The target is SMC-Scp complex subunit ScpB from the Patescibacteria group.

Target sequence: MTLDAQLEAVLFAIGGSMTIRRLGEVLQRPASEIEAALLALEARLASGSGLQVTRHGNDVELVTHPDAAEWVRSVAKVEAQAEFSKASLETLSILAYRGPLTRPELEQIRGVQSAIILRNLMLRGVVEAREESRLGQPVYQVTMEFIKHLGLTGLEELPDFSSLHAHPTVEQVLDQLSSPAMPN

Starting minibinder sequence: RDEEIEKLFEEAYKEIMEALEERRRKGGNPIKRFAYILVYRLYYLLYFRSDDPEGLKKEFENFMKRFRKVRR

Co-folded model of the target and the binder:
Amino acid sequence: MTLDAQLEAVLFAIGGSMTIRRLGEVLQRPASEIEAALLALEARLASGSGLQVTRHGNDVELVTHPDAAEWVRSVAKVEAQAEFSKASLETLSILAYRGPLTRPELEQIRGVQSAIILRNLMLRGVVEAREESRLGQPVYQVTMEFIKHLGLTGLEELPDFSSLHAHPTVEQVLDQLSSPAMPN
Amino acid sequence: RDEEIEKLFEEAYKEIMEALEERRRKGGNPIKRFAYILVYRLYYLLYFRSDDPEGLKKEFENFMKRFRKVRR
Repeated sequence: MTLDAQLEAVLFAIGGSMTIRRLGEVLQRPASEIEAALLALEARLASGSGLQVTRHGNDVELVTHPDAAEWVRSVAKVEAQAEFSKASLETLSILAYRGPLTRPELEQIRGVQSAIILRNLMLRGVVEAREESRLGQPVYQVTMEFIKHLGLTGLEELPDFSSLHAHPTVEQVLDQLSSPAMPN
Repeated sequence: RDEEIEKLFEEAYKEIMEALEERRRKGGNPIKRFAYILVYRLYYLLYFRSDDPEGLKKEFENFMKRFRKVRR
């Protein structure tokens, strides 16, 4: 078995990233030979594979080719959907259609406290906090990873995005929070 | 009457899920299924937050009409 094929097998079996140094330890080869074999593997996969090698510094990973994203998502999408509660889906829908928002703004739309749900969604990698000095508190938005996982290039591809993004009901609710007329 | 409105949305949700499963079995794009769940959840929220719930109901019904016409 060629060294590039051995690399392919090891990277497939691990299912995550490995360093070039660690690959050399596992395969009992110098780093220079691992580098050469990675180039050979990359070239072979580029000529017609559903897989590719990605690199970040010395970290190497075998991943699906971006052109296969639709097929890969069809396999996994039910599991992702089953992982989200009704409250999480509600929060994700608000942030996807009207984010970024502060926690009080999200809470105004939802009508319930949301610190715990935001923390849980952030831990799951689907929501992120961003510093907003103008507002004096962080704003929350869906992550690019979440958008890519859905197979979208941007939020504008969501159903009814143009009509729902600035929906009068949502803006009316938010205006109550920032307007001079404070009920109570 | 909350039970009546909840039943309307529940039946619409079931219709969306059944139609999207049929498209998936025929090789349609499965990613839009999750996006349609998101838009459904937003319409549901807006209905109960709106001071014009009949207007929101009409908007949702129009969305359902467009959904039924969507191809691949």

Nothing here is measured in the lab: every structure and every effect on binding is a computed prediction.

## Candidate 1: Leu45Gln

The starting design is the first reference, the design to beat. Its Leu45, on helix 2, rests against target Glu90 and Ile94. With Leu45Gln, the binder is expected to bind far less tightly. Gln45 loses Ile94, the binder shifts, and its Tyr43 no longer hydrogen-bonds to target Asp160. A polar amide is probably a poor partner for the greasy isoleucine, so Leu45 stays.

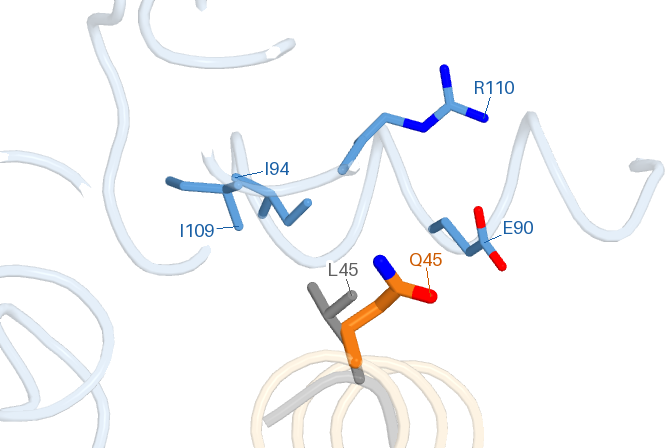
Leu45Gln near target Glu90, Ile94 and Ile109, with the old side chain gray, the new one orange and target residues blue. Only one of the repeated predictions is pictured each time, with dashes for its possible hydrogen bonds; the text follows the consensus of the predictions, so the two can differ.

## Candidate 2: Pro30Tyr, Arg41Ser, Leu56Thr

Binder Pro30 grazes target Arg73, Arg41 lies against the similarly charged target Lys86, and Leu56, on helix 3, touches target His167. Following these swaps, the complex shows essentially unchanged predicted binding. Ser41 meets target Leu89, while Tyr30 and Thr56 make no lasting contact. Relief from charge repulsion may offset the lost packing. None of the swaps is kept.

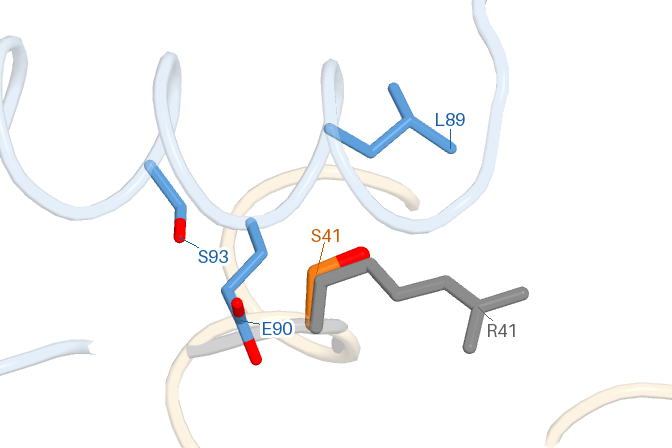
Arg41Ser near target Leu89, Glu90 and Ser93, with the old binder overlaid on the new pose.

## Candidate 3: Leu42Phe

Binder Leu42, in the middle of helix 2, contacts target Tyr97 and Leu164. In the Leu42Phe variant, the modelled interaction is stronger. Phe42 keeps both partners and adds target Ser93, Ile94 and Val170, suggesting that the broad ring fills a mostly hydrophobic pocket that leucine leaves partly empty. This becomes the reference.

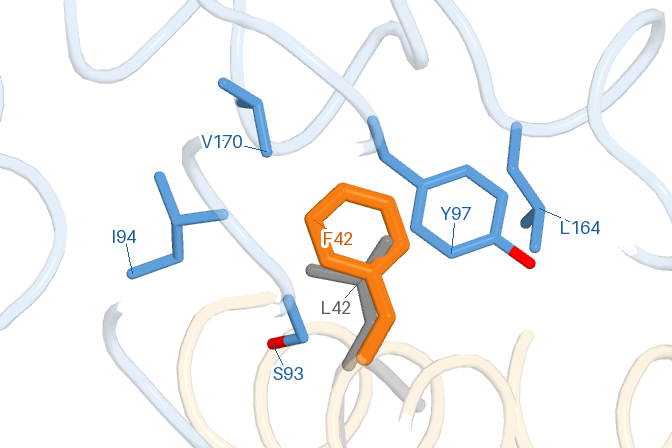
Leu42Phe among target Ser93, Ile94, Tyr97, Leu164 and Val170.

## Candidate 4: Tyr36Phe, Tyr43Asp, Leu56Gln

Binder Tyr36 leans on target Pro159, and Leu56 on target His167. Binder Tyr43 covers target Leu164 and hydrogen-bonds to Asp160. With these swaps, the binder is expected to bind far less tightly, and it cannot be placed reliably on the target. Asp43 could put a negative charge beside Asp160, but no single swap can be blamed. The reference stands.

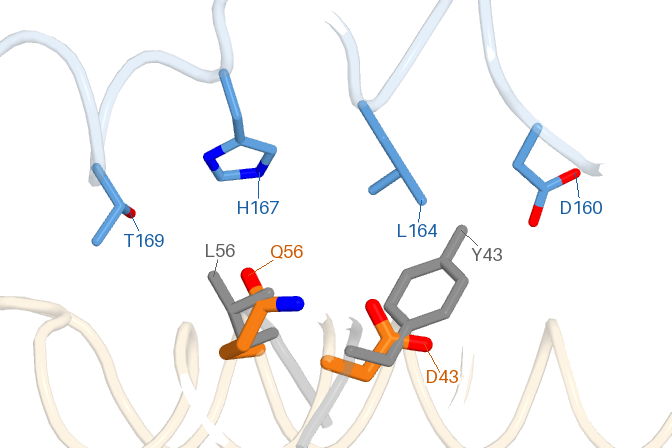
Tyr43Asp and Leu56Gln with target Asp160, Leu164, His167 and Thr169.

## Candidate 5: Tyr43Lys

This time binder Tyr43, the partner of target Asp160 and Leu164, changes alone. Following Tyr43Lys, the complex shows severely impaired predicted binding. Lys43 forms a salt bridge with Asp160 and still touches Leu164, but binder Glu59 loses its hydrogen bond to target His167. A flexible charged chain apparently cannot replace a rigid ring with a hydroxyl, even when the charges match. Tyr43 stays.

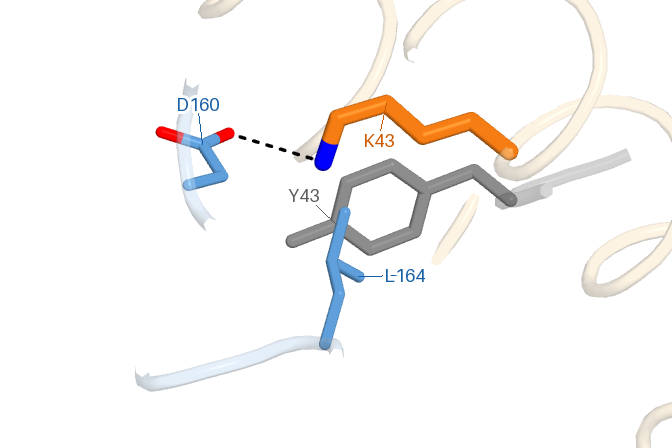
Tyr43Lys beside target Asp160 and Leu164.

## Candidate 6: Phe42His

Binder Phe42 sits among target Ser93, Ile94, Tyr97, Leu164 and Val170. In the Phe42His variant, the modelled interaction is preserved. His42 gives up Val170, keeps the other partners and hydrogen-bonds to Ser93. The pocket seems to welcome a flat ring, with the new bond perhaps making up for the smaller size. With no clear gain, Phe42 stays.

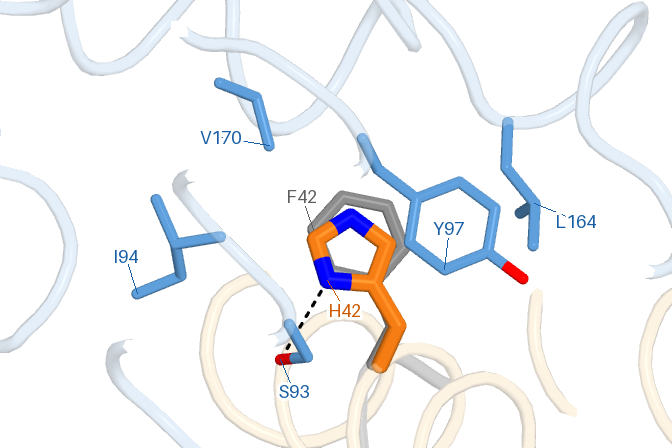
Phe42His among target Ser93, Ile94, Tyr97, Leu164 and Val170.

## Candidate 7: Phe42Gln, Leu46Tyr, Phe63Ile

Binder Phe42 occupies the pocket by target Tyr97, Leu46 contacts target His167 and Thr169, and Phe63 only brushes target Pro159 and Asp160. With these swaps, the binder is expected to bind much less tightly, and no dependable pose emerges. Losing the ring at 42 or crowding position 46 could each contribute. All three are dropped.

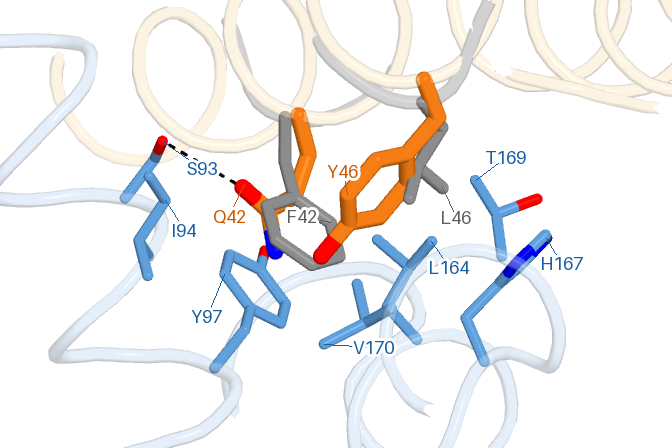
Phe42Gln and Leu46Tyr with nearby target residues, including Tyr97, Leu164, His167 and Thr169.

## Candidate 8: Tyr36Asn, Ile37Val, Val39Ile

On binder helix 2, Tyr36 touches target Pro159, Ile37 touches target Leu89, and Val39 meets target Tyr97 and Pro159. Following these swaps, the complex shows greatly impaired predicted binding. Asn36 hardly reaches Pro159, Val37 keeps Leu89, and Ile39 adds target Asp160 and Leu164. The missing ring at 36 or extra bulk at 39 may be responsible; more contacts need not mean a better fit. The reference is unchanged.

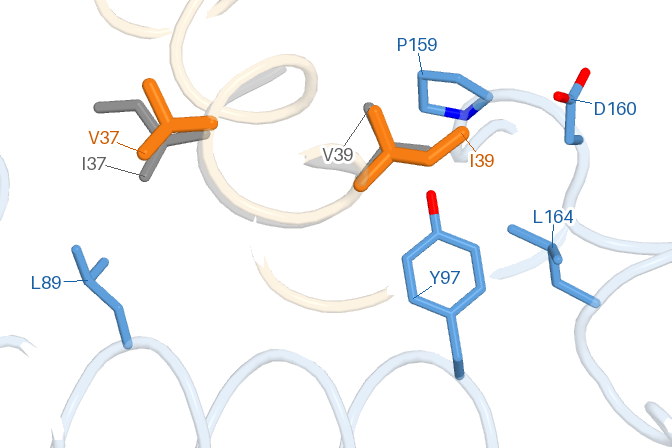
Val39Ile and Ile37Val with target Leu89, Tyr97, Pro159, Asp160 and Leu164.

## Candidate 9: Glu59Tyr

Binder Glu59, on helix 3, hydrogen-bonds to target His167. In the Glu59Tyr variant, the modelled interaction is much weaker. Tyr59 finds no steady partner on the target. The carboxylate probably fastens helix 3 to the histidine in a way the bulky ring cannot, so Glu59 stays.

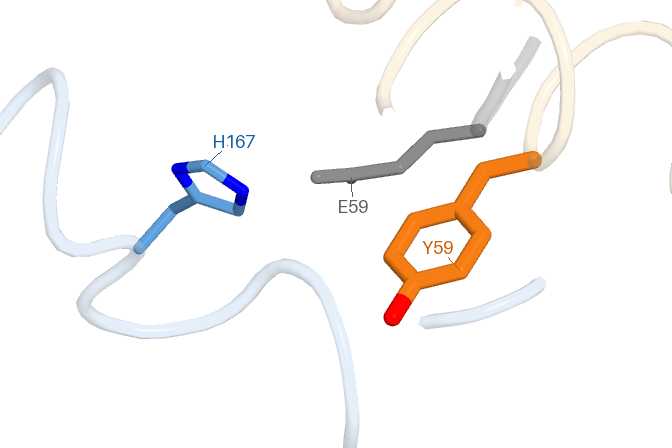
Glu59Tyr near target His167.

## Candidate 10: Phe42Ala

Binder Phe42 spans the target pocket from Ser93 and Ile94 to Leu164 and Val170. With Phe42Ala, the binder is expected to bind less tightly. Ala42 touches only target Tyr97, and a new backbone hydrogen bond from binder Leu38 to target Ser93 does not make up the loss. A methyl group likely leaves the pocket underfilled. Phe42 stays.

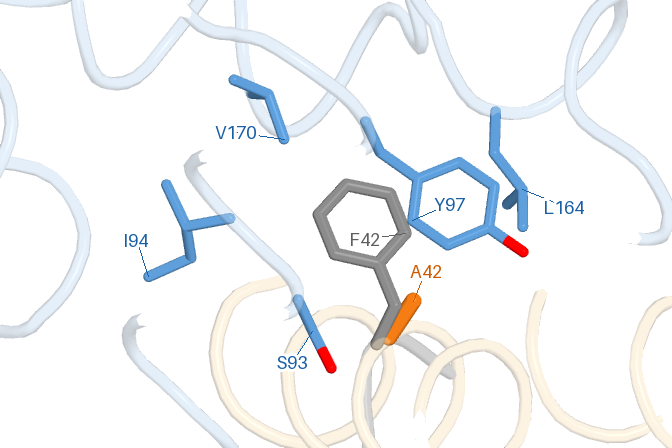
Phe42Ala among target Ser93, Ile94, Tyr97, Leu164 and Val170.

## Candidate 11: Tyr44Met

Binder Tyr44 is on helix 2 but has no lasting target contact. Following Tyr44Met, the complex shows about the same predicted binding. Met44 makes no contact either, which probably explains the tolerance. Elsewhere, binder Phe63 gains target Asp160 while binder Ala35 loses target Pro159. The swap is not kept.

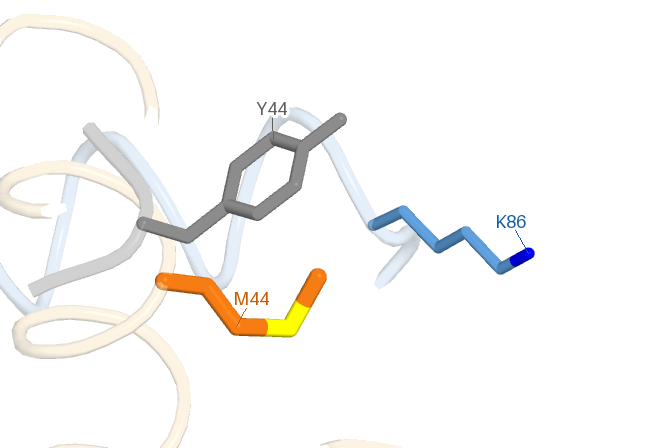
Tyr44Met with target Lys86.

## Candidate 12: Ile31Ala, Ala35Thr, Val39Ala

These binder positions run along one face of helix 2. Ile31 touches target Leu150 and Gly151, Ala35 touches target Pro159, and Val39 touches Pro159 and target Tyr97. In this triple variant, the modelled interaction is stronger.

Ala31 retains only Leu150 and Ala39 only Pro159, while Thr35 reaches target Leu150, Leu152, Leu158 and Pro159. Threonine's branched side chain may fill this hydrophobic patch as its smaller neighbors let the helix settle, though the swaps are not tested separately. All three enter the reference.

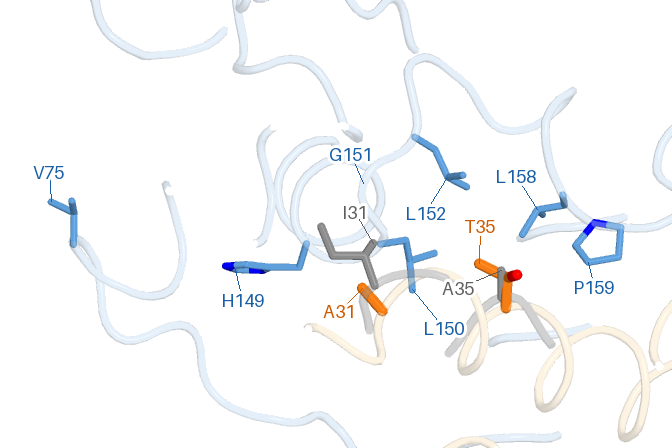
Ala35Thr and Ile31Ala near target residues including Leu150, Leu152, Leu158 and Pro159.

## Candidate 13: Tyr13Arg

Binder Tyr13, on helix 1, has no steady contact with the target. With Tyr13Arg, the binder is expected to bind just as tightly. Arg13 also stays clear of the target. Binder Arg41 gains a salt bridge to target Glu90, but it brings no evident benefit, and the reference stands.

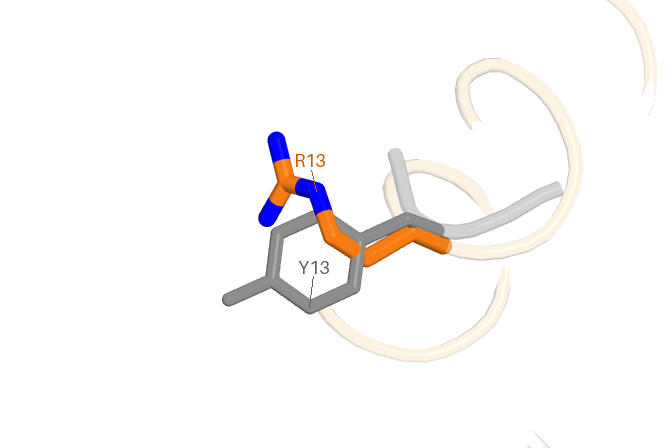
Tyr13Arg, with no target residue close enough to draw.

## Candidate 14: Asn62Asp

Binder Asn62, on helix 3, does not engage the target. Following Asn62Asp, the complex shows essentially unchanged predicted binding. Binder Arg49 picks up target Val173, but Asp62 has no partner, so its charge probably matters little. Asn62 is retained.

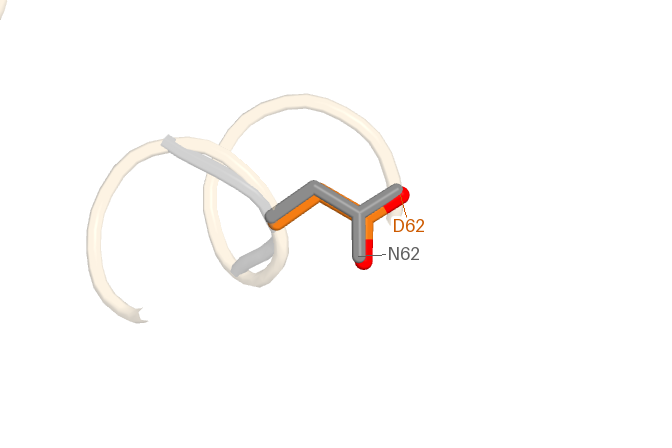
Asn62Asp, with the old binder overlaid on the new pose and no target residue close enough to draw.

## Candidate 15: Tyr13Arg, Arg41Phe, Tyr43Lys

Binder Tyr13 is off the interface, Arg41 lies against target Lys86 and Leu89, and Tyr43 pairs with target Asp160 and Leu164. In this variant, the modelled interaction is weaker. Arg13 makes no contact, Phe41 adds target Glu90, and Lys43 again forms a salt bridge with Asp160. Binder Arg49 loses a hydrogen bond to the backbone of target Arg110. Tyr43Lys is the likeliest cause, given its effect alone. The set is discarded.

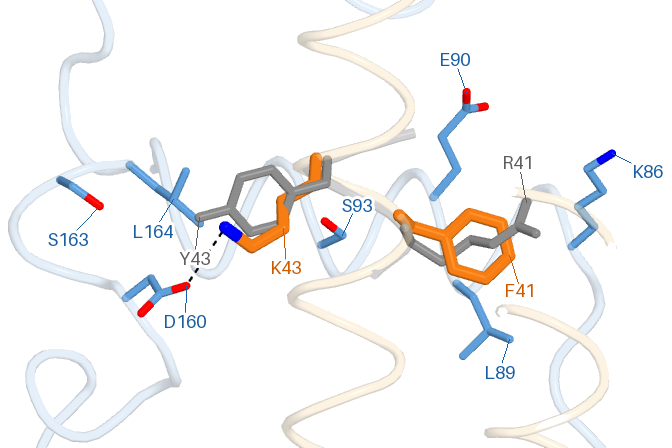
Arg41Phe and Tyr43Lys with target residues including Lys86, Leu89, Glu90, Asp160 and Leu164.

## Candidate 16: Arg33Phe, Arg41Phe, Phe48Leu

Of these helix 2 residues, only binder Arg41 steadily touches the target, at Lys86 and Leu89. With these swaps, the binder is expected to bind more tightly.

Phe41 lies across target Lys86, Leu89 and Glu90, and the backbone at binder Leu38 and Phe42 now hydrogen-bonds to target Ser93. An uncharged ring plausibly suits the leucine and the hydrocarbon stems of its charged neighbors, without repelling the lysine. Phe33 and Leu48 make no contact but could act indirectly, so the credit belongs to the set, which becomes the reference.

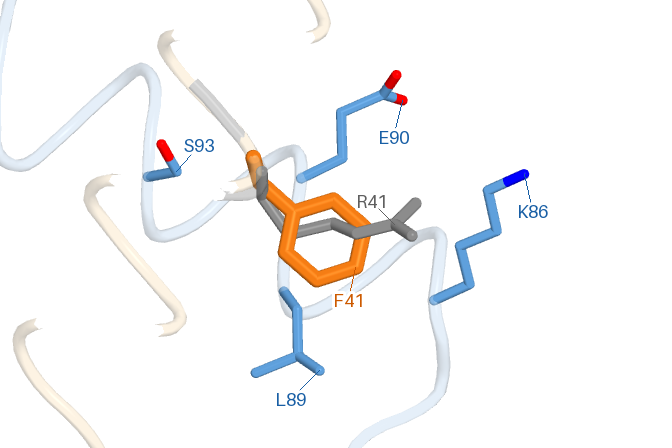
Arg41Phe beside target Lys86, Leu89, Glu90 and Ser93.

## Candidate 17: Tyr13Arg

In the new reference, binder Tyr13 still has no steady target partner. Following Tyr13Arg, the complex shows about the same predicted binding. Arg13 now approaches the positive charge of target Lys86, but any repulsion seems too small to matter. Tyr13 stays.

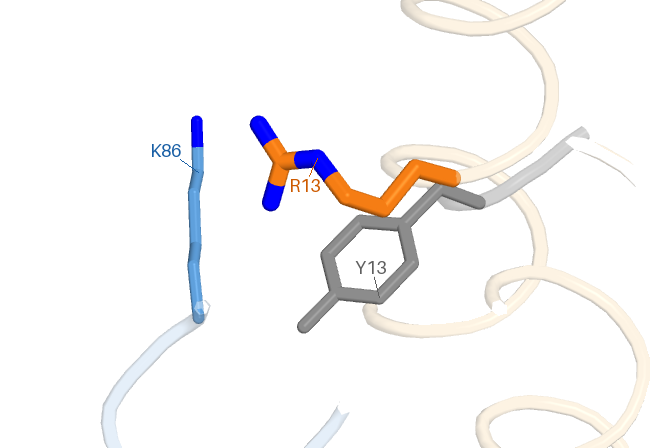
Tyr13Arg near target Lys86.

## Candidate 18: Leu38Glu

Binder Leu38 nestles against target Leu92, Ser93 and Phe146, with its backbone hydrogen-bonded to Ser93. In the Leu38Glu variant, the modelled interaction is weaker. Glu38 keeps that bond and adds one to the backbone of Ser93, but loses the packing. Placing a carboxylate in this greasy site probably costs more than the bond returns. Leu38 stays.

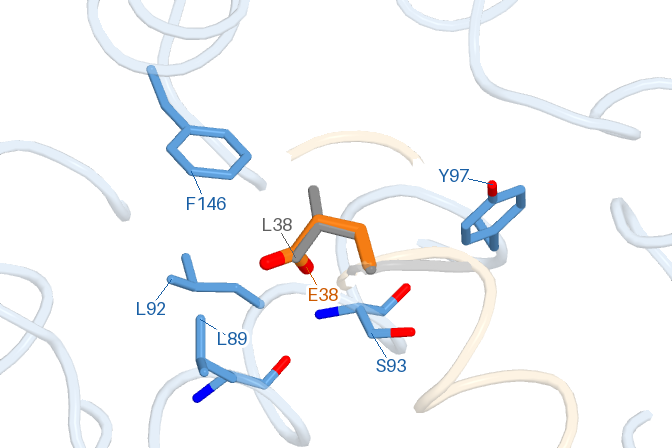
Leu38Glu among target Leu89, Leu92, Ser93, Tyr97 and Phe146, with the old binder overlaid on the new pose.

## The final design

Candidate 16 is the best overall, with a confidently modelled interface and far better predicted binding than the start. It carries Ile31Ala, Arg33Phe, Ala35Thr, Val39Ala, Arg41Phe, Leu42Phe and Phe48Leu.

Final sequence: RDEEIEKLFEEAYKEIMEALEERRRKGGNPAKFFTYILAYFFYYLLYLRSDDPEGLKKEFENFMKRFRKVRR

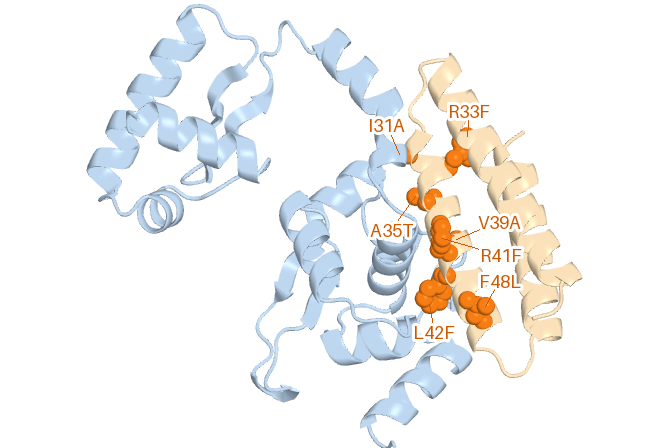
The final complex, with the target pale blue, the binder pale orange and side chains that differ from the start as orange spheres.

The predictions favor a largely hydrophobic face on binder helix 2. Position 42 does best with a ring, phenylalanine or histidine, in the pocket lined by target Ile94, Tyr97 and Leu164. Leucine suits position 38, against target Leu92 and Phe146, and position 45, against target Ile94. Binder Phe34, never varied, covers target Phe84, Leu89, Phe146 and Leu150. Thr35 flanked by Ala31 and Ala39 is favored as a group along target Leu150 to Pro159, as is Phe41 by target Lys86 and Leu89, together with its companion swaps.

Polar contacts complete the interface. The predictions favor binder Tyr43 at target Asp160 and binder Glu59 at target His167. Binder Arg49 and Arg66, both untested, hold the target backbone at Ile109 and Arg110 and the charge of Asp160, respectively.

The predictions argue against glutamate at 38, glutamine at 45, alanine at 42, lysine at 43 and tyrosine at 59. Swaps at the noncontacting binder positions 13, 44 and 62 change little, and a new salt bridge or hydrogen bond is not expected to make up for lost hydrophobic fit.